# Side-chain swaps in a minibinder against scytalidopepsin B

The target is scytalidopepsin B from Scytalidium lignicola.

Target sequence: TVESNWGGAILIGSDFDTVSATANVPSASGGSSAAGTAWVGIDGDTCQTAILQTGFDWYGDGTYDAWYEWYPEVSDDFSGITISEGDSIQMSVTATSDTSGSATLENLTTGQKVSKSFSNESSGSLCRTNAEFIIEDFEECNSNGSDCEFVPFASFSPAVEFTDCSVTSDGESVSLDDAQITQVIINNQDVTDCSVSGTTVSCSYV

Starting binder: ESFRFEPLFVTRYGYLHLRLEIPADADDALAEAARELVRRNGDIWRIIKLPDGNIVYLFRIRLDR

A model of the two together, with the target as the first chain:
């Protein structure tokens, strides 16, 4: 069973504005049902009323997609960006108020860049008290939105590194030195080995 | 010793957010039944392993059907 579905680094603070990083796209295996995701976000840990997040998924059949989400609204895929093994993807979320902000992905390898703006979000307000860089074993549901299950967590290689991690709070840079580190845990075993060094969050599949 | 089930809040678009805590020493069959009910009926967005070994599910369900 899945005992923890988030791996990575989480900062707890106040007035978070922007969370950004660049990550490499790994190869993934484990069959067409296996998957994982990398994303950056605001809230979702100690603040459970909303998460503003964006990132990309890998599947064990070698396919990828790119997405954004203002939870609890439904996530959606970006069009206009292609994700391939070995690409460098810059991911950024910005909160301009508790109910407004944006999500941006740029594939630095291809030069494609896409954004989504959010305004007057009434489904859930941010607290702007969490900032994070996450590898996740996410859920998929059937086409009717029912029977949701965690995907089989894909092995991936090489390690996914969130580089040039940047967090701002009230316009000021925030260090990752105090970040809480978490691991994906399945069948009582860590399946990620995530760590923080300087402005890099590195997660390997173990 | 007991499962703890806590409704947290309702969003204006009809989602009830909930927390289920499963004790580390829960009967295996009962714990699996609880996990299955969460998977069948809700969207899980976070699973947390607590220091005492208890597992917390944070999930939501649609109240409109």
């Amino acid at each position: 069973t899945v005992e923890s579905n988030w791996g990575g680094a989480i900062l707890i603070g106040s007035d978070f504005d922007t969370v950004s990083a660049t990550a490499n796209v790994p190869s993934a295996s484990g069959g067409s049902s296996a998957a994982g995701t990398a994303w950056v976000g605001i809230d979702g840990d100690t603040c459970q009323t909303a998460i503003l997040q964006t990132g990309f998924d890998w599947y064990g059949d070698g396919t990828y997609d790119a997405w954004y989400e203002w939870y609890p609204e439904v996530s959606d895929d970006f069009s206009g960006i292609t994700i391939s093994e070995g690409d460098s993807i810059q991911m950024s979320v910005t909160a301009t108020s508790d109910t407004s902000g944006s999500a941006t992905l740029e594939n630095l390898t291809t030069g494609q860049k896409v954004s989504k703006s959010f305004s007057n979000e009434s489904s859930g307000s941010l607290c702007r008290t969490n900032a994070e860089f996450i590898i996740e074993d996410f859920e998929e549901c059937n086409s009717n939105g029912s029977d949701c299950e965690f995907v089989p967590f894909a092995s991936f290689s090489p390690a996914v590194e969130f580089t040039d991690c940047s967090v701002t709070s009230d316009g000021e840079s925030v260090s990752l030195d105090d970040a809480q580190i978490t691991q994906v845990i399945i069948n009582n075993q860590d399946v990620t080995d995530c760590s923080v060094s300087g402005t890099t969050v590195s997660c390997s599949y173990v | 010793e007991s499962f703890r089930f806590e409704p947290l809040f309702v969003t204006r678009y009809g989602y009830l957010h909930l927390r289920l805590e499963i004790p580390a020493d829960a009967d295996d069959a009962l714990a699996e039944a609880a996990r299955e009910l969460v998977r069948r009926n809700g969207d899980i967005w976070r699973i947390i392993k607590l220091p005492d070994g208890n597992i917390v599910y944070l999930f939501r369900i649609r109240l409109d059907r």

None of these binders has been made or assayed, so all structures and outcomes are predictions.

## Variant 1: I47H and R60M

What happens when the starting binder, our first reference, takes I47H in strand 3 and R60M in strand 4?

Result: The pair is disfavored by the calculation, and the reference stays. Neither binder can be placed reliably on the target, so there are no contacts to explain the difference.

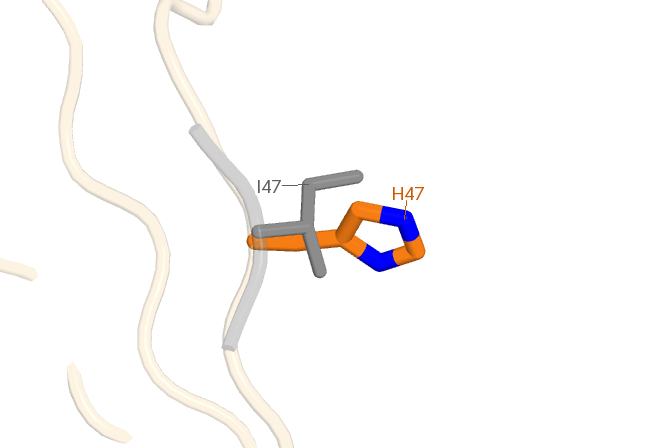
I47H is shown with the old binder laid onto the new pose, the old side chain gray and the new orange; target residues, blue in these close-ups, are too distant to appear here. Throughout, dashed lines are the polar contacts of just the one model drawn; the discussion ignores those that don't recur across predictions.

## Variant 2: I47V and L58F

What if I47V trims a carbon from strand 3 while L58F puts an aromatic ring on strand 4?

Result: The swaps are predicted to stabilize the complex, and this becomes the reference. The binder now has a defined position. Its Val47 rests against target Glu3 and Phe150 and makes backbone hydrogen bonds with target Asn5, while its Phe58 lies against target Gln48. A compact valine may let the backbones approach, and the ring offers a broad surface, but neither swap can be credited alone.

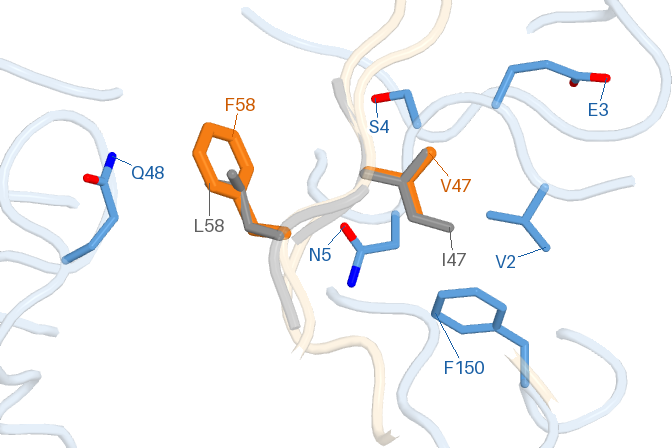
I47V and L58F are shown with target Val2 through Asn5, Gln48 and Phe150.

## Variant 3: I55L

Does it matter if I55L moves a side-chain branch in strand 4?

Result: There is a slight predicted loss, so isoleucine stays. Either residue touches target Glu3. Contacts shift elsewhere, with binder Phe9 trading target Gln48 for Pro72 and binder Ile44 losing its packing against target Glu139, but none clearly explains so small a difference.

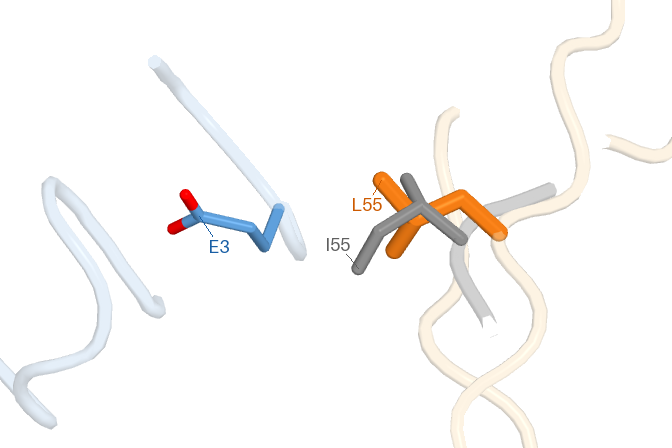
I55L is shown beside target Glu3.

## Variant 4: R12D and W45H

How does the binder respond to a charge reversal in a loop, R12D, with a smaller ring in strand 3, W45H?

Result: Predicted stability is about the same, and the reference is kept. Binder Arg12 has a salt bridge to target Glu73 and a hydrogen bond to Ser122, whereas aspartate only grazes that serine. Binder Trp45 covers target Gly44, Gln48, Ile51 and Tyr71; histidine packs against Tyr71 alone but hydrogen-bonds to both it and Gln48. The new polar bonds may offset the lost contacts.

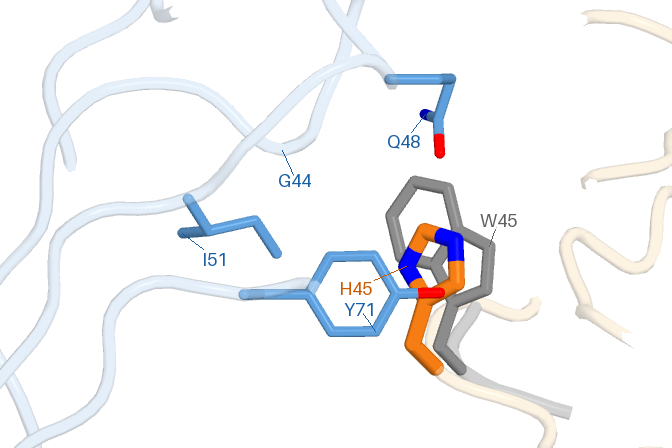
W45H is shown among target Gly44, Gln48, Ile51 and Tyr71.

## Variant 5: R40N

What follows when R40N removes a positive charge from helix 1?

Result: The calculation disfavors the swap, and it is dropped. Both side chains merely brush target Asp147. Elsewhere, binder Val47 gains packing, but binder Arg39 loses its salt bridge to target Glu149 and binder Lys49 its hydrogen bond to target Asn188. Arginine's charge may help hold the helix near this acidic target loop.

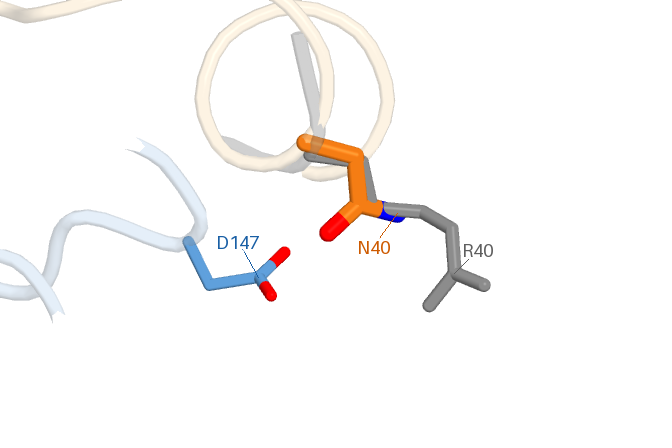
R40N is shown near target Asp147.

## Variant 6: F5L and I48M

What comes of two hydrophobic exchanges, F5L in strand 1 and I48M in strand 3?

Result: Together they bring a predicted gain and enter the reference. Binder position 5 has no lasting target contact with either residue. Binder Ile48 skims target Glu3, and methionine also reaches lightly to Ser4. Next door, binder Val47 adds packing against target Val2, Ser4 and Asn5, although binder Arg60 leaves target Tyr71. The benefit may be indirect, through a better seating of strand 3.

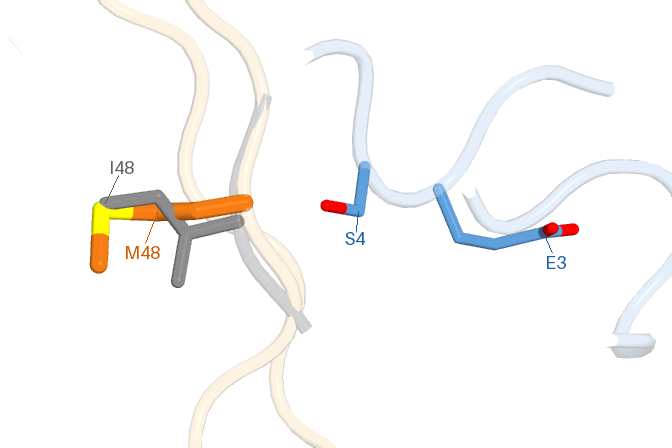
I48M is shown with target Glu3 and Ser4.

## Variant 7: T11D and R12D

How do neighboring negative charges, T11D and R12D, fare in the binder's loop?

Result: This variant is favored by the calculation and takes over as the reference. Binder Asp11 touches target Pro72, as threonine does. In the outgoing reference, binder Arg12 only hydrogen-bonds to target Ser122; aspartate keeps that bond and also nestles against Ser122 and Ser123. Binder Leu8 gains contact with target Gln48. A short hydrogen-bond acceptor plausibly suits the serines, though R12D is not isolated here or in variant 4.

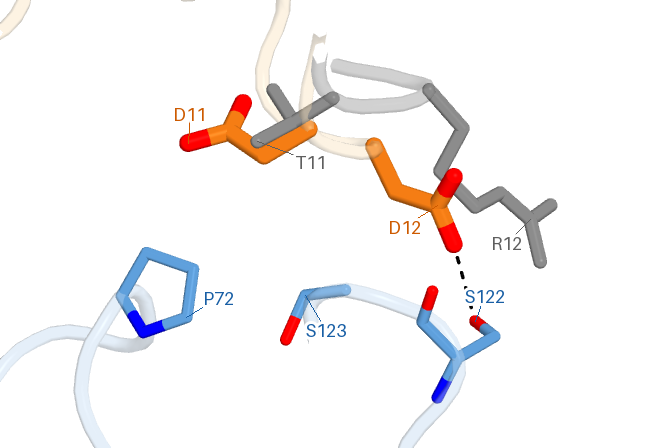
T11D and R12D are shown with target Pro72, Ser122 and Ser123.

## Variant 8: H17Y and R46E

What if H17Y enlarges a ring in strand 2 and R46E reverses a charge in strand 3?

Result: The pair is predicted to destabilize the complex severely and is discarded. In the reference, binder His17 touches target Tyr71. Binder Arg46 lies against target Trp6, hydrogen-bonds to the Gly44 backbone and forms a salt bridge with Asp45. The variant has no dependable placement. Repulsion between glutamate and target Asp45 is a likely cause, but the tyrosine may contribute.

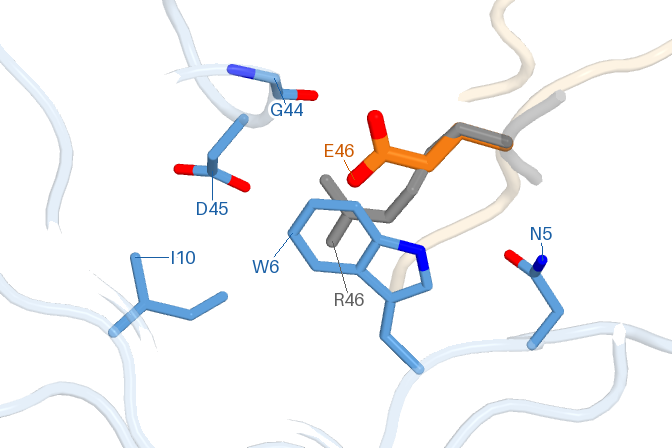
R46E is shown with target Asn5, Trp6, Ile10, Gly44 and Asp45.

## Variant 9: G42I and R46I

What do two isoleucines do, G42I in a loop and R46I in strand 3?

Result: The predicted loss is large, and the reference stands. Where the variant sits is uncertain. Isoleucine cannot supply the salt bridge or side-chain hydrogen bond of binder Arg46. Binder Gly42 makes only glancing contact with target Cys148, but its flexibility may matter to the loop, so either swap could be responsible.

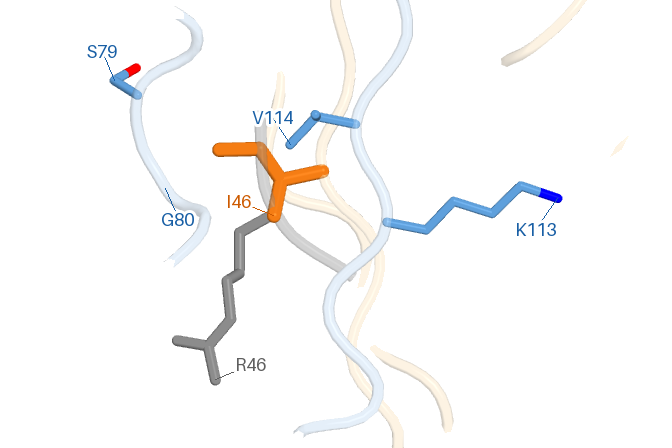
R46I is shown with the old binder laid onto the new pose, near target Ser79, Gly80, Lys113 and Val114.

## Variant 10: D11L

How does the loop take D11L, which replaces a charge with a hydrophobic side chain?

Result: Leucine is disfavored by the calculation, so binder Asp11 remains. Aspartate touches target Pro72, while leucine meets target Thr49, Ser123 and Gly124 instead. Binder Tyr13 loses target Glu73 and Ser123, although new bonds appear elsewhere, including a salt bridge from binder Arg40 to target Asp147. These mixed changes do not readily explain the outcome.

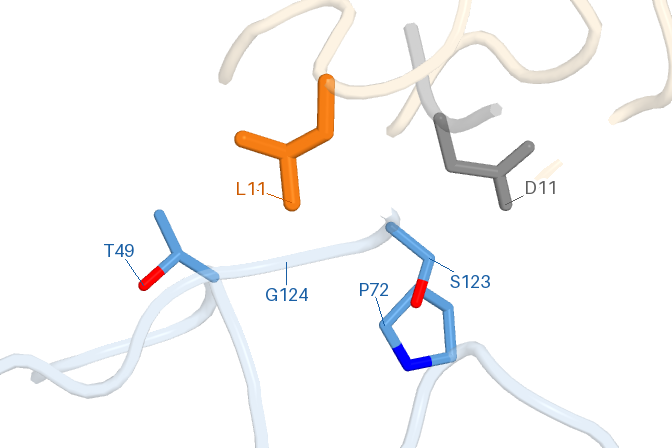
D11L is shown with target Thr49, Pro72, Ser123 and Gly124.

## Variant 11: F9P

What happens when F9P replaces an aromatic ring with proline in the same loop?

Result: Proline is predicted to stabilize the complex and joins the reference. Binder Phe9 lies against target Gln48 and Thr49, whereas proline scarcely reaches Thr49. The neighbors rearrange: binder Val10 gains target Thr49, binder Asp12 moves from target Ser123 to Pro72, and binder Asp11 gives up Pro72. Binder Arg46 also adds packing against target Asp45. Proline restricts the backbone, so the benefit may come from loop shape.

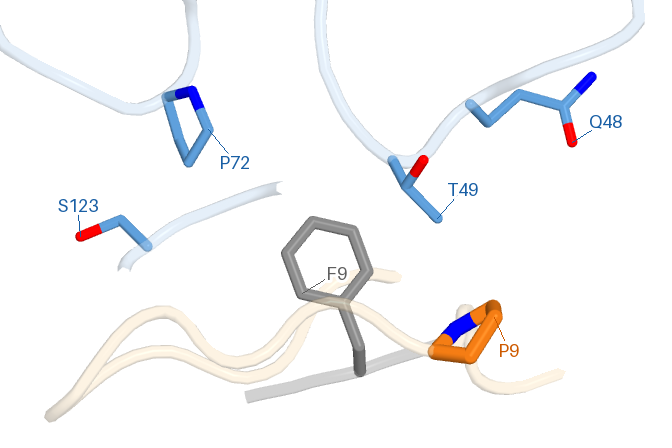
F9P is shown with target Gln48, Thr49, Pro72 and Ser123.

## Variant 12: V47F

What does a larger hydrophobic side chain, V47F, do in strand 3?

Result: The calculation strongly disfavors it, and valine is retained. Binder Val47 fits against target Val2 through Asn5 and Phe150, with its backbone bonded to Asn5. With phenylalanine, no trustworthy arrangement emerges. The ring is probably too bulky for this spot, a reading consistent with the uncertain placement of the earlier binders carrying isoleucine or histidine here.

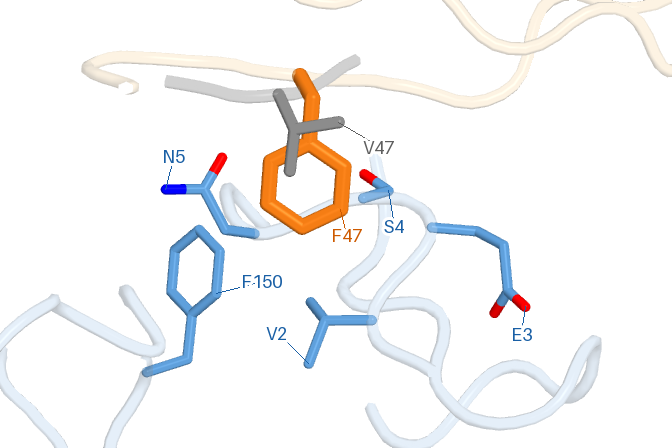
V47F is shown with target Val2 through Asn5 and Phe150.

## Variant 13: W45H and F58Q

What if two aromatic positions turn more polar, through W45H in strand 3 and F58Q in strand 4?

Result: A large predicted loss leaves the reference unchanged, and the variant cannot be positioned with confidence. In the reference, binder Trp45 and Phe58 both touch target Gln48, and the tryptophan also covers target Gly44, Ile51 and Tyr71, hydrogen-bonding to the last. Since variant 4 tolerates W45H, suspicion falls on F58Q or on shrinking both side chains together, though the background differs too.

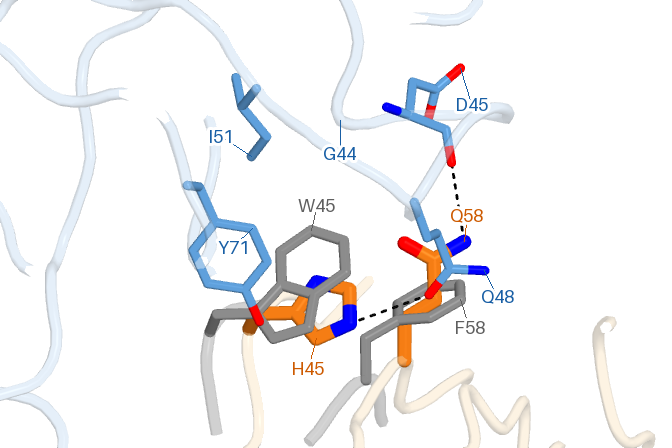
W45H and F58Q are shown with target Gly44, Asp45, Gln48, Ile51 and Tyr71.

## Variant 14: R46L and V47P

How does strand 3 respond to the adjacent swaps R46L and V47P?

Result: They are predicted to destabilize the complex greatly, and neither is kept. The variant's contacts cannot be read reliably. Leucine cannot reproduce the bonds from binder Arg46 to target Gly44 and Asp45. Proline lacks a backbone NH and distorts strands, so it may disrupt the pairing that binder Val47 makes with target Asn5. Their separate effects are unknown.

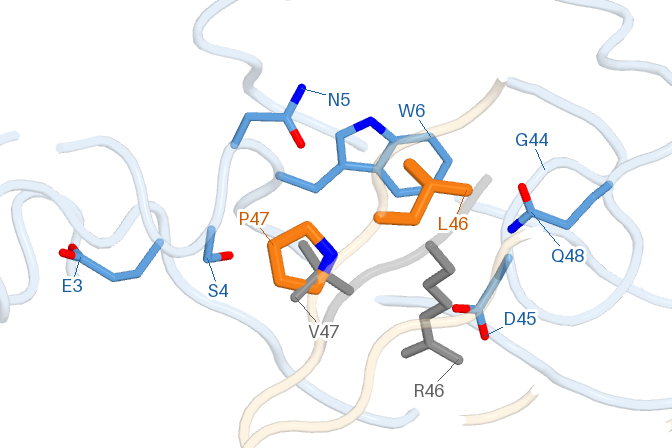
R46L and V47P are shown with the old binder laid onto the new pose, alongside target Glu3 through Trp6, Gly44, Asp45 and Gln48.

## What does this target want from a binder?

The best design is variant 11, a large predicted gain over the start. It carries F5L, F9P, T11D, R12D, I47V, I48M and L58F.

Final binder: ESFRLEPLPVDDYGYLHLRLEIPADADDALAEAARELVRRNGDIWRVMKLPDGNIVYFFRIRLDR

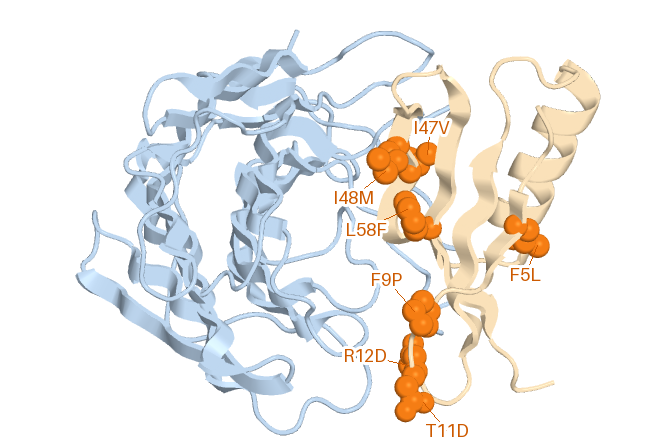
The final complex is shown with the target pale blue, the binder pale orange and side chains that differ from the start as orange spheres.

The predictions favor an interface built on binder strand 3. A compact Val47 pairs its backbone with target Asn5, and binder Lys49 does the same with target Glu3. A positive Arg46 meets target Asp45, a broad aromatic Trp45 spans target Gln48, Ile51 and Tyr71, and a hydrophobic Ile44 rests against target Glu139 and Phe150.

Around this core, the favored binder has an aromatic Phe58 against target Gln48, arginine at position 40 near the target's acidic loop, and proline at 9 with aspartates at 11 and 12 near target Thr49 and Pro72.

Single swaps in the binder argue against a bulky ring at 47, leucine at 11 and asparagine at 40. With less certainty, because the swaps come in pairs, the predictions also disfavor removing Arg46, putting proline at 47, and making positions 45 and 58 smaller and more polar together.